Side-chain swaps in a minibinder against LprB

A tyrosine on a strand of LprB, a putative lipoprotein from Mycobacterium bovis, offers a binder both an aromatic face and a hydroxyl. The site also includes a charged helix, a hydrophobic loop and a patch of sheet. Everything said here about structures and binding comes from computation, not measurement.

The target sequence is: CSDSGDNKPGATIPSTPANAEGRHGPFFPQCGGVSDQTVTELTRVTGLVNTAKNSVGCQWLAGGGILGPHFSFSWYRGSPIGRERKTEELSRASVEDINIDGHSGFIAIGNEPSLGDSLCEVGIQFSDDFIEWSVSFSQKPFPPPCDIAKELTRQSIANSK

The starting minibinder, 67 residues in three helices, is: MEDLVARLERFQDEILNAMRSDDSKENPDDAIDDKILDFIEKSDDPEEKKFLIKHFKRIRTYVRLNL

Modelled complex:
């Protein structure tokens, strides 16, 4: 009964690009090129304040502060995505491979007993860099967090140069 | 809880200040993670540990974006 092979069907991890690209991927504009309005529209959270905005990322918080809804874009230059994936595996309910617009990465779901799957983080690799969108809600109702994280990621990829 | 929020905010500031005074040659992103994990490991309060592990990435993001 246990003779079946343990073949893991998984996303094909792309091989190293044929081009000998440098250690860095494309340029990402501030906040991955995503506006405050877009974050508000996708998340349906009113009263968001962009509490940090610089060349390595952006953070939005609502009035509840650190325990309220939290949204962020991060651009890690020269950092291996694999370490980030391992960090997710320590604390998230699930971490899976994902491909967005031809780019490999991970999608991670955080679970709260009282809320369910209220957090989703998407990380996408570009050579020795990666970007990450984190979407976290603190109360019901909320739109599906992974749909939001994937859409924000798609927009940032489209905005990259 | 207010108590946990205040402790988290103090923790974030402690890490931020430690990073600002650290003249290390290490990658700052790795150094932030290492400091957070060291603090979690040294905590004597199991509820604090759980809280910090749960919010690890939020703490890192705060520190990283405010350096």
């Amino acid at each position: 009964c246990s003779d079946s092979g343990d073949n893991k069907p998984g996303a094909t991890i792309p091989s190293t690009p044929a081009n000998a690209e440098g250690r860095h991927g494309p340029f990402f504009p501030q906040c991955g090129g995503v506006s405050d309005q877009t974050v508000t529209e996708l998340t349906r959270v009113t009263g968001l304040v962009n509490t940090a905005k610089n060349s390595v990322g952006c953070q939005w918080l609502a009035g509840g502060g650190i325990l309220g809804p939290h949204f962020s874009f991060s651009w890690y230059r020269g950092s291996p995505i694999g370490r980030e994936r391992k960090t997710e595996e320590l604390s998230r309910a699930s971490v899976e491979d994902i491909n967005i617009d031809g780019h490999s990465g991970f999608i991670a779901i955080g679970n709260e007993p009282s809320l369910g799957d209220s957090l989703c983080e998407v990380g996408i690799q570009f050579s020795d860099d990666f970007i990450e969108w984190s979407v976290s809600f603190s109360q019901k109702p909320f739109p599906p967090p992974c749909d939001i994280a994937k859409e924000l990621t798609r927009q940032s990829i489209a905005n990259s140069k | 809880m207010e108590d946990l929020v205040a402790r988290l905010e103090r923790f974030q500031d402690e890490i931020l200040n430690a990073m600002r005074s650290d003249d290390s040659k290490e990658n700052p992103d790795d150094a932030i993670d290492d400091k957070i994990l060291d603090f979690i490991e040294k905590s004597d309060d199991p509820e604090e540990k759980k809280f910090l592990i749960k919010h690890f990435k939020r703490i890192r993001t705060y520190v990283r974006l405010n350096l």

The binder's third helix supplies most of the interface, with Arg60 and Arg64 meeting that target tyrosine, Tyr76.

With the starting design as the baseline, swapping binder arginine 64 to valine lowers predicted affinity. The arginine hydrogen-bonds to the backbone of target Val56 and Trp75 and lies against Tyr76. Valine, short and nonpolar, only grazes target Asn54 and Val56, so lost reach and hydrogen bonding probably explain the cost.

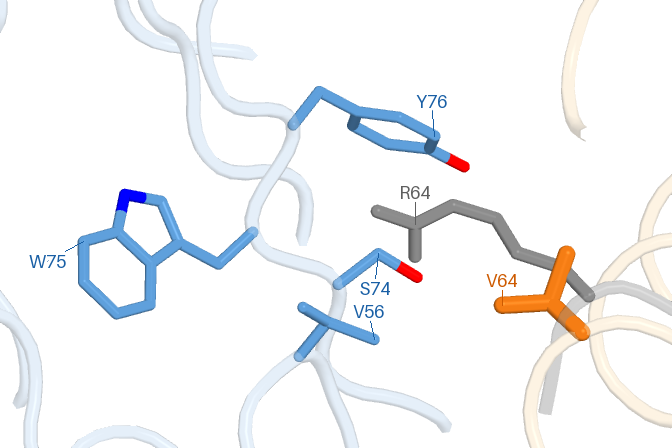
Arginine 64 to valine, with the old side chain gray, the new one orange, and target Val56, Trp75 and Tyr76 blue. These views use one predicted model apiece and draw its polar contacts as dashes; the text counts only contacts that most of the models share.

In the screen, binder aspartate 33 to glutamate with lysine 57 to arginine is predicted to weaken binding sharply. Glu33, on the second helix, pairs with target Arg83 but approaches Glu84. Arg57 keeps the lysine's salt bridges to target Glu84, Glu88, Glu121 and Glu132 but nears Arg92. Either repulsion could be responsible.

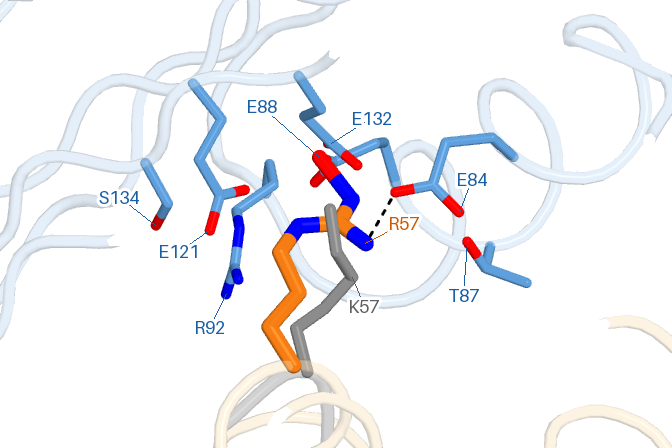
Lysine 57 to arginine, with target Glu84, Glu88, Arg92, Glu121 and Glu132.

Swapping binder aspartate 34 to asparagine and lysine 49 to arginine is neutral for predicted affinity. These positions, on the second and third helices, make no lasting target contact before or after, which probably explains the indifference.

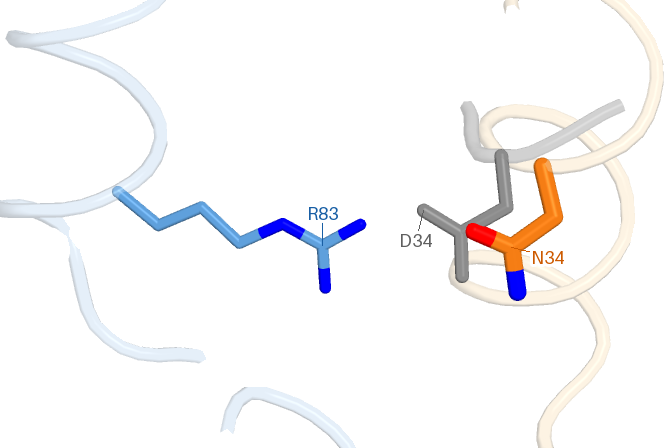
Aspartate 34 to asparagine, with target Arg83.

Now, with binder aspartate 30 to glutamate, arginine 60 to lysine and leucine 65 to phenylalanine, modelled binding stays about where it was. The salt bridge to target Arg83 passes from binder position 30 to Asp33. Lys60 still pairs with target Glu84 but loses the hydrogen bond to Tyr76. Phe65 covers the leucine's patch without its backbone hydrogen bond to target Asn54. Gains and losses may cancel.

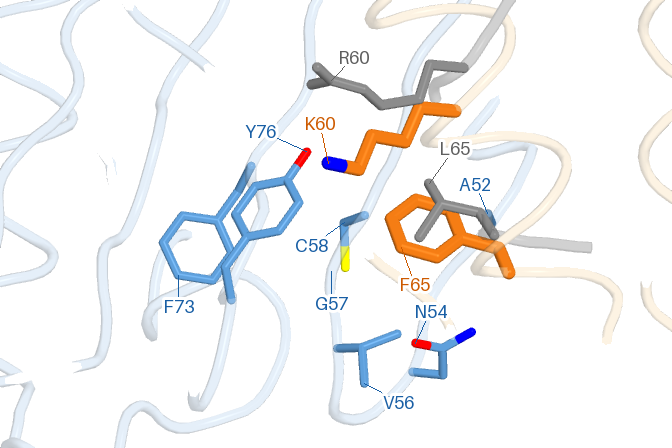
Leucine 65 to phenylalanine and arginine 60 to lysine, with target Ala52, Asn54, Val56 and Tyr76.

Against the starting design, binder valine 5 to isoleucine with arginine 60 to tyrosine greatly lowers predicted affinity. Ile5, on the first helix, keeps target Leu67 but loses Ile66. Tyr60 rests on target Tyr76 but cannot form a salt bridge with Glu84, and binder Lys57 loses its bridges to target Glu88 and Glu121. Lost charge pairing is a plausible cause, though neither swap is isolated.

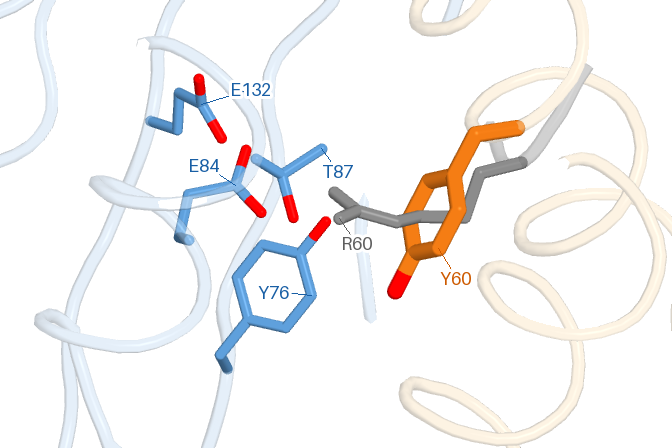
Arginine 60 to tyrosine, with target Tyr76, Glu84, Thr87 and Glu132.

On its own, binder aspartate 30 to glutamate is predicted to strengthen binding. The longer side chain only brushes target Arg83, while binder Asp33 takes over the salt bridge. That pairing may have better geometry, although the contacts do not settle it. This variant becomes the best design so far.

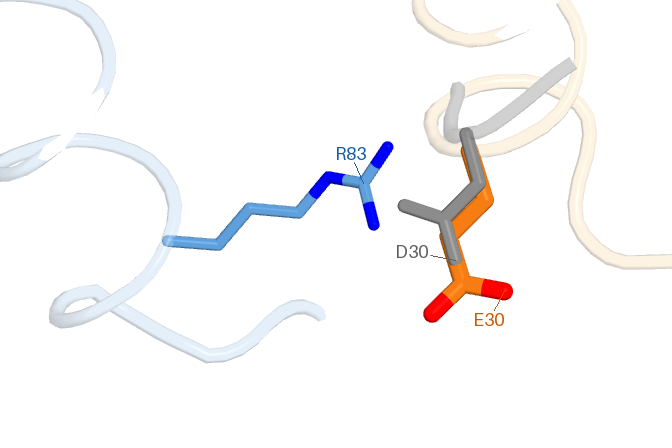
Aspartate 30 to glutamate, with target Arg83.

Swapping binder glutamate 9 to methionine, lysine 57 to arginine and leucine 65 to asparagine greatly reduces predicted affinity. The binder shifts on the target. Position 9 loses target Ile66, and Arg57 again approaches target Arg92. Asn65 hydrogen-bonds to target Asn54 but gives up the leucine's packing on Ala52 and Val56 through Gln59, a surface that probably prefers a nonpolar partner. Any of these could contribute.

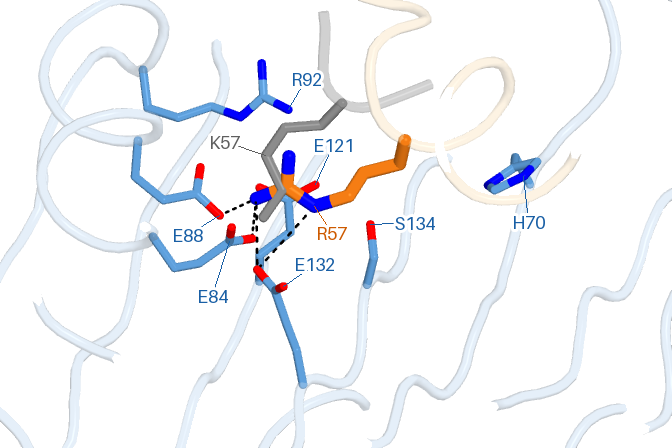
Lysine 57 to arginine, with target His70, Glu84, Glu88, Arg92, Glu121 and Glu132.

When it comes to binder lysine 57 to glycine, computed binding holds roughly steady. The lysine's salt bridges to the target's glutamate cluster all vanish, while binder Ile53 settles against target Ser91. Perhaps those bridges only just repay the cost of stripping water from the charges.

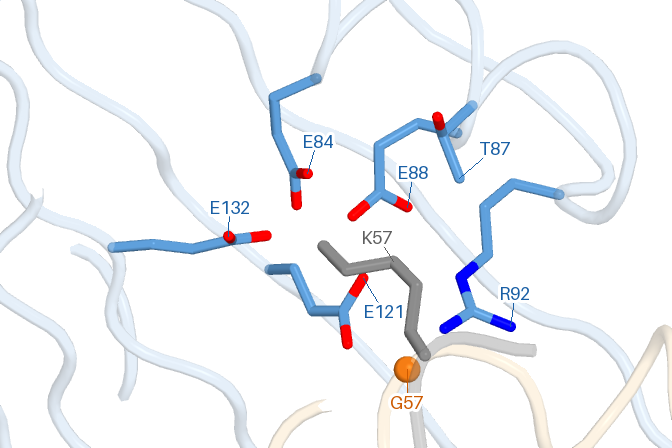
Lysine 57 to glycine, with target Glu84, Glu88, Arg92, Glu121 and Glu132.

Relative to the best design so far, binder valine 5 to alanine with leucine 65 to phenylalanine raises predicted affinity. Ala5 keeps target Leu67 and releases Ile66. Phe65 covers the leucine's patch, extends to target Ser72 and this time retains the backbone bond to Asn54. The ring may fill the patch better, but its earlier appearance brought no net gain, and Ala5 may share the credit. Both swaps are carried forward.

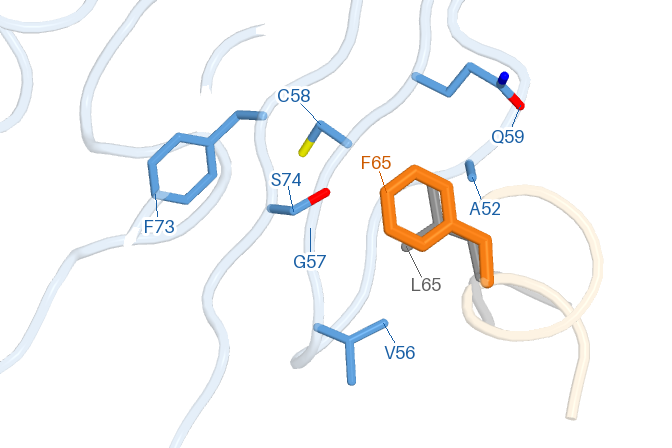
Leucine 65 to phenylalanine, with target Ala52 and Val56 through Gln59.

In the screen, binder glutamate 9 to arginine with threonine 61 to leucine is predicted to leave binding essentially unchanged. Either side chain at position 9 leans on target Ile66, suggesting that charge matters little there. Leu61, on the third helix, skims target Gln59, Ser72, Ser74 and Tyr76 without packing firmly.

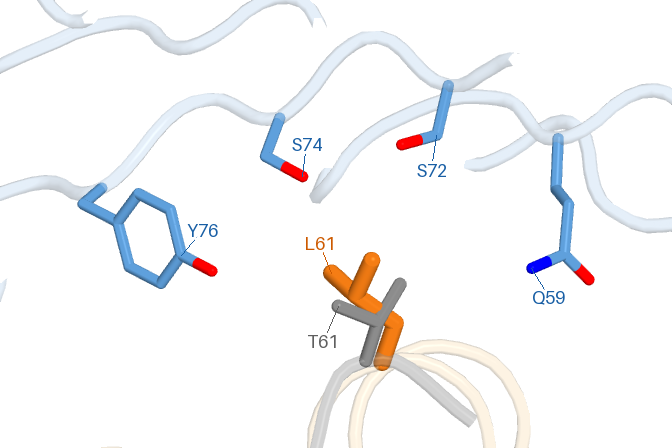
Threonine 61 to leucine, with target Gln59, Ser72, Ser74 and Tyr76.

The lone swap of binder arginine 60 to lysine is neutral for modelled affinity. Lysine still lies on target Tyr76 and pairs with Glu84, so the arginine's hydrogen bond to that tyrosine looks dispensable.

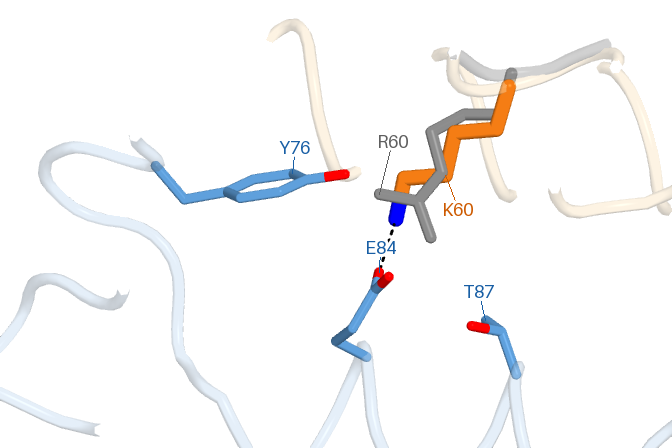
Arginine 60 to lysine, with target Tyr76, Glu84 and Thr87.

Now, with binder glutamate 9 to arginine and glutamate 26 to methionine, predicted binding stays about level. Arg9 has only glancing contact with target Ile66, and position 26, in a binder loop, has no stable partner either way. Neither seems to bear much load.

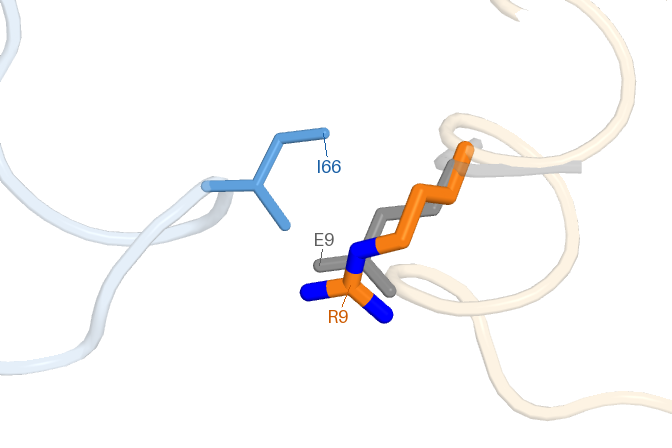
Glutamate 9 to arginine, with target Ile66.

Compared with the best design so far, binder asparagine 27 to glutamate keeps predicted affinity near baseline. Both loop side chains merely graze target Arg83, and the added charge forms no salt bridge. Binder Asp33 loses its own bridge to that arginine at no apparent cost.

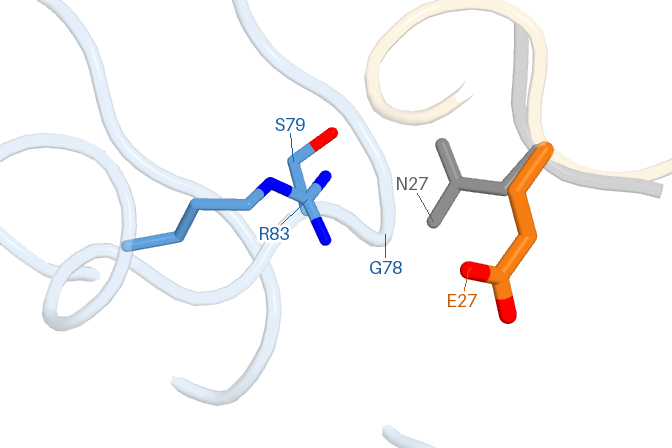
Asparagine 27 to glutamate, with target Gly78, Ser79 and Arg83.

Binder glutamine 12 to methionine with leucine 37 to tyrosine is predicted to leave binding much the same. Met12, on the first helix, settles on target Ile66, and Tyr37, on the second, reaches target Leu90. However, binder Glu9 and Arg58 stop packing against Ile66, so contacts may simply be traded.

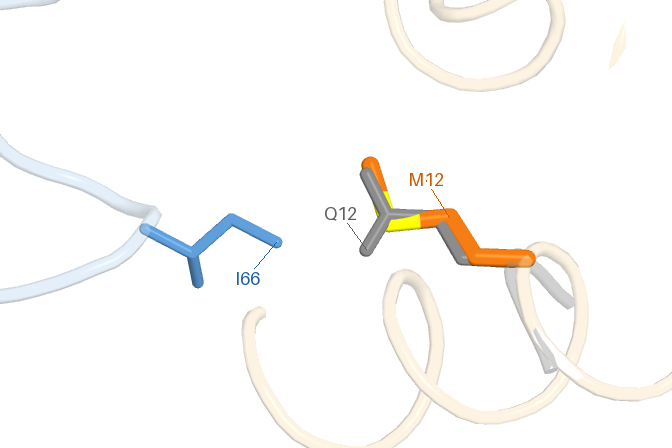
Glutamine 12 to methionine, with target Ile66.

Swapping binder leucine 4 to lysine, lysine 57 to glycine and arginine 60 to lysine slightly enhances predicted affinity. Lys4 largely lets go of target Leu67, Gly57 abandons the glutamate cluster, and Lys60 holds target Tyr76 and Glu84. Binder Ile53 again meets target Ser91, while binder Arg64 loses target Val56. The swaps at 57 and 60 were each neutral alone, and the contacts do not explain this small gain. All three are carried forward.

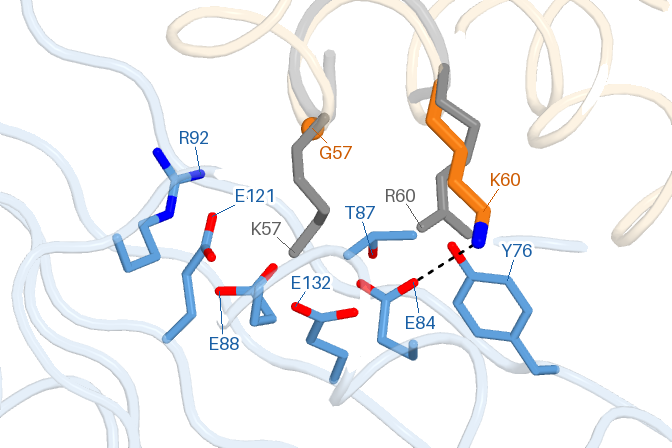
Lysine 57 to glycine and arginine 60 to lysine, with target Tyr76, Glu84, Glu88 and Arg92.

As for binder glutamate 9 to arginine with glutamine 12 to methionine, expected binding hardly moves. Arg9 preserves the contact with target Ile66 and Met12 packs there more closely than glutamine did, so extra nonpolar cover on this loop apparently adds little.

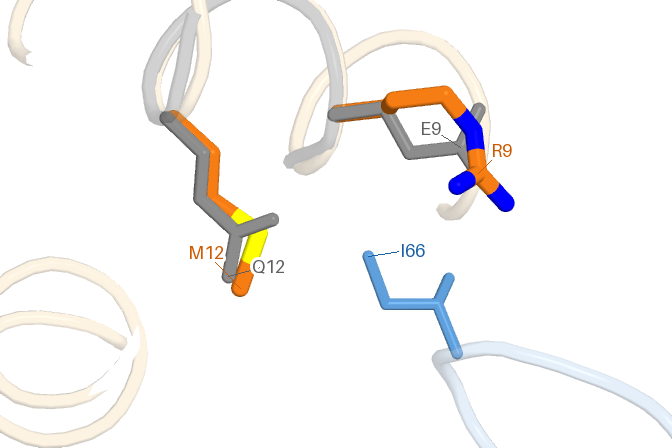
Glutamate 9 to arginine and glutamine 12 to methionine, with target Ile66.

Against the best design so far, binder glutamate 41 to aspartate keeps computed affinity near baseline. This second-helix position retains its charge and engages the target in neither form.

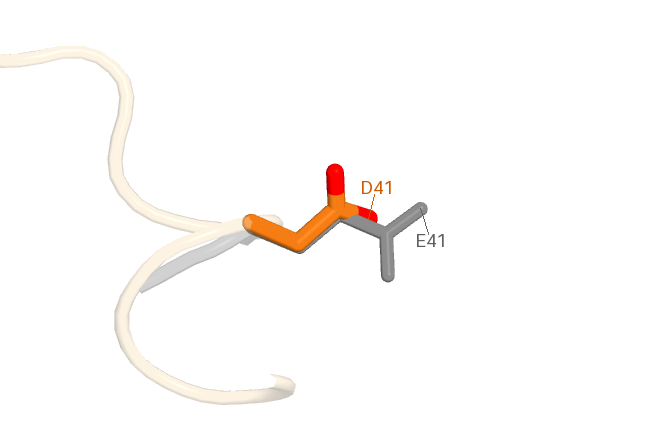
Glutamate 41 to aspartate, with no target residue close enough to draw.

The overall best design carries leucine 4 to lysine, valine 5 to alanine, aspartate 30 to glutamate, lysine 57 to glycine, arginine 60 to lysine and leucine 65 to phenylalanine. It is predicted to bind far better than the start, with a confidently modelled interface.

Its sequence is: MEDKAARLERFQDEILNAMRSDDSKENPDEAIDDKILDFIEKSDDPEEKKFLIKHFGRIKTYVRFNL

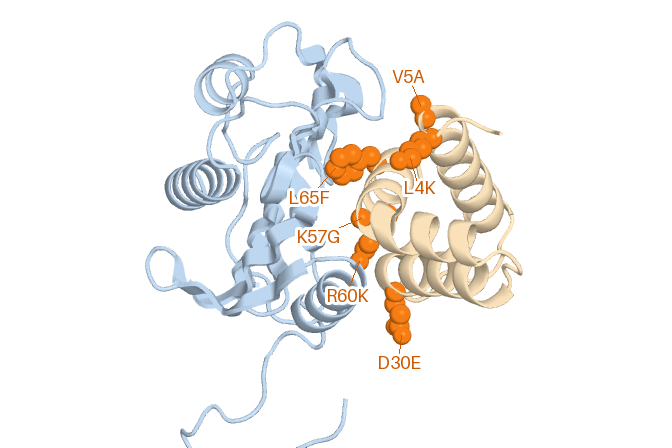
The final complex, with the target pale blue, the binder pale orange, and side chains that differ from the start as orange spheres.

The predictions favor an interface carried by the end of the binder's third helix. Position 64 suits arginine, which reaches the backbone of target Trp75 and lies on Tyr76. Position 65 suits a large hydrophobic residue over target Ala52 and Val56 through Gln59. Position 60 suits lysine or arginine, paired with target Glu84. Binder Phe56 on target Thr87 and Leu90, and binder Arg58 on target His70, also contribute contacts, though neither was varied.

Elsewhere, the models favor glutamate over aspartate at binder position 30, near target Arg83, and accept modest first-helix packing on target Ile66 and Leu67. Binder position 57 needs no charge despite the glutamates facing it. The predictions argue against valine at binder position 64 and, less certainly because each came with other swaps, against arginine at 57, tyrosine at 60 and asparagine at 65.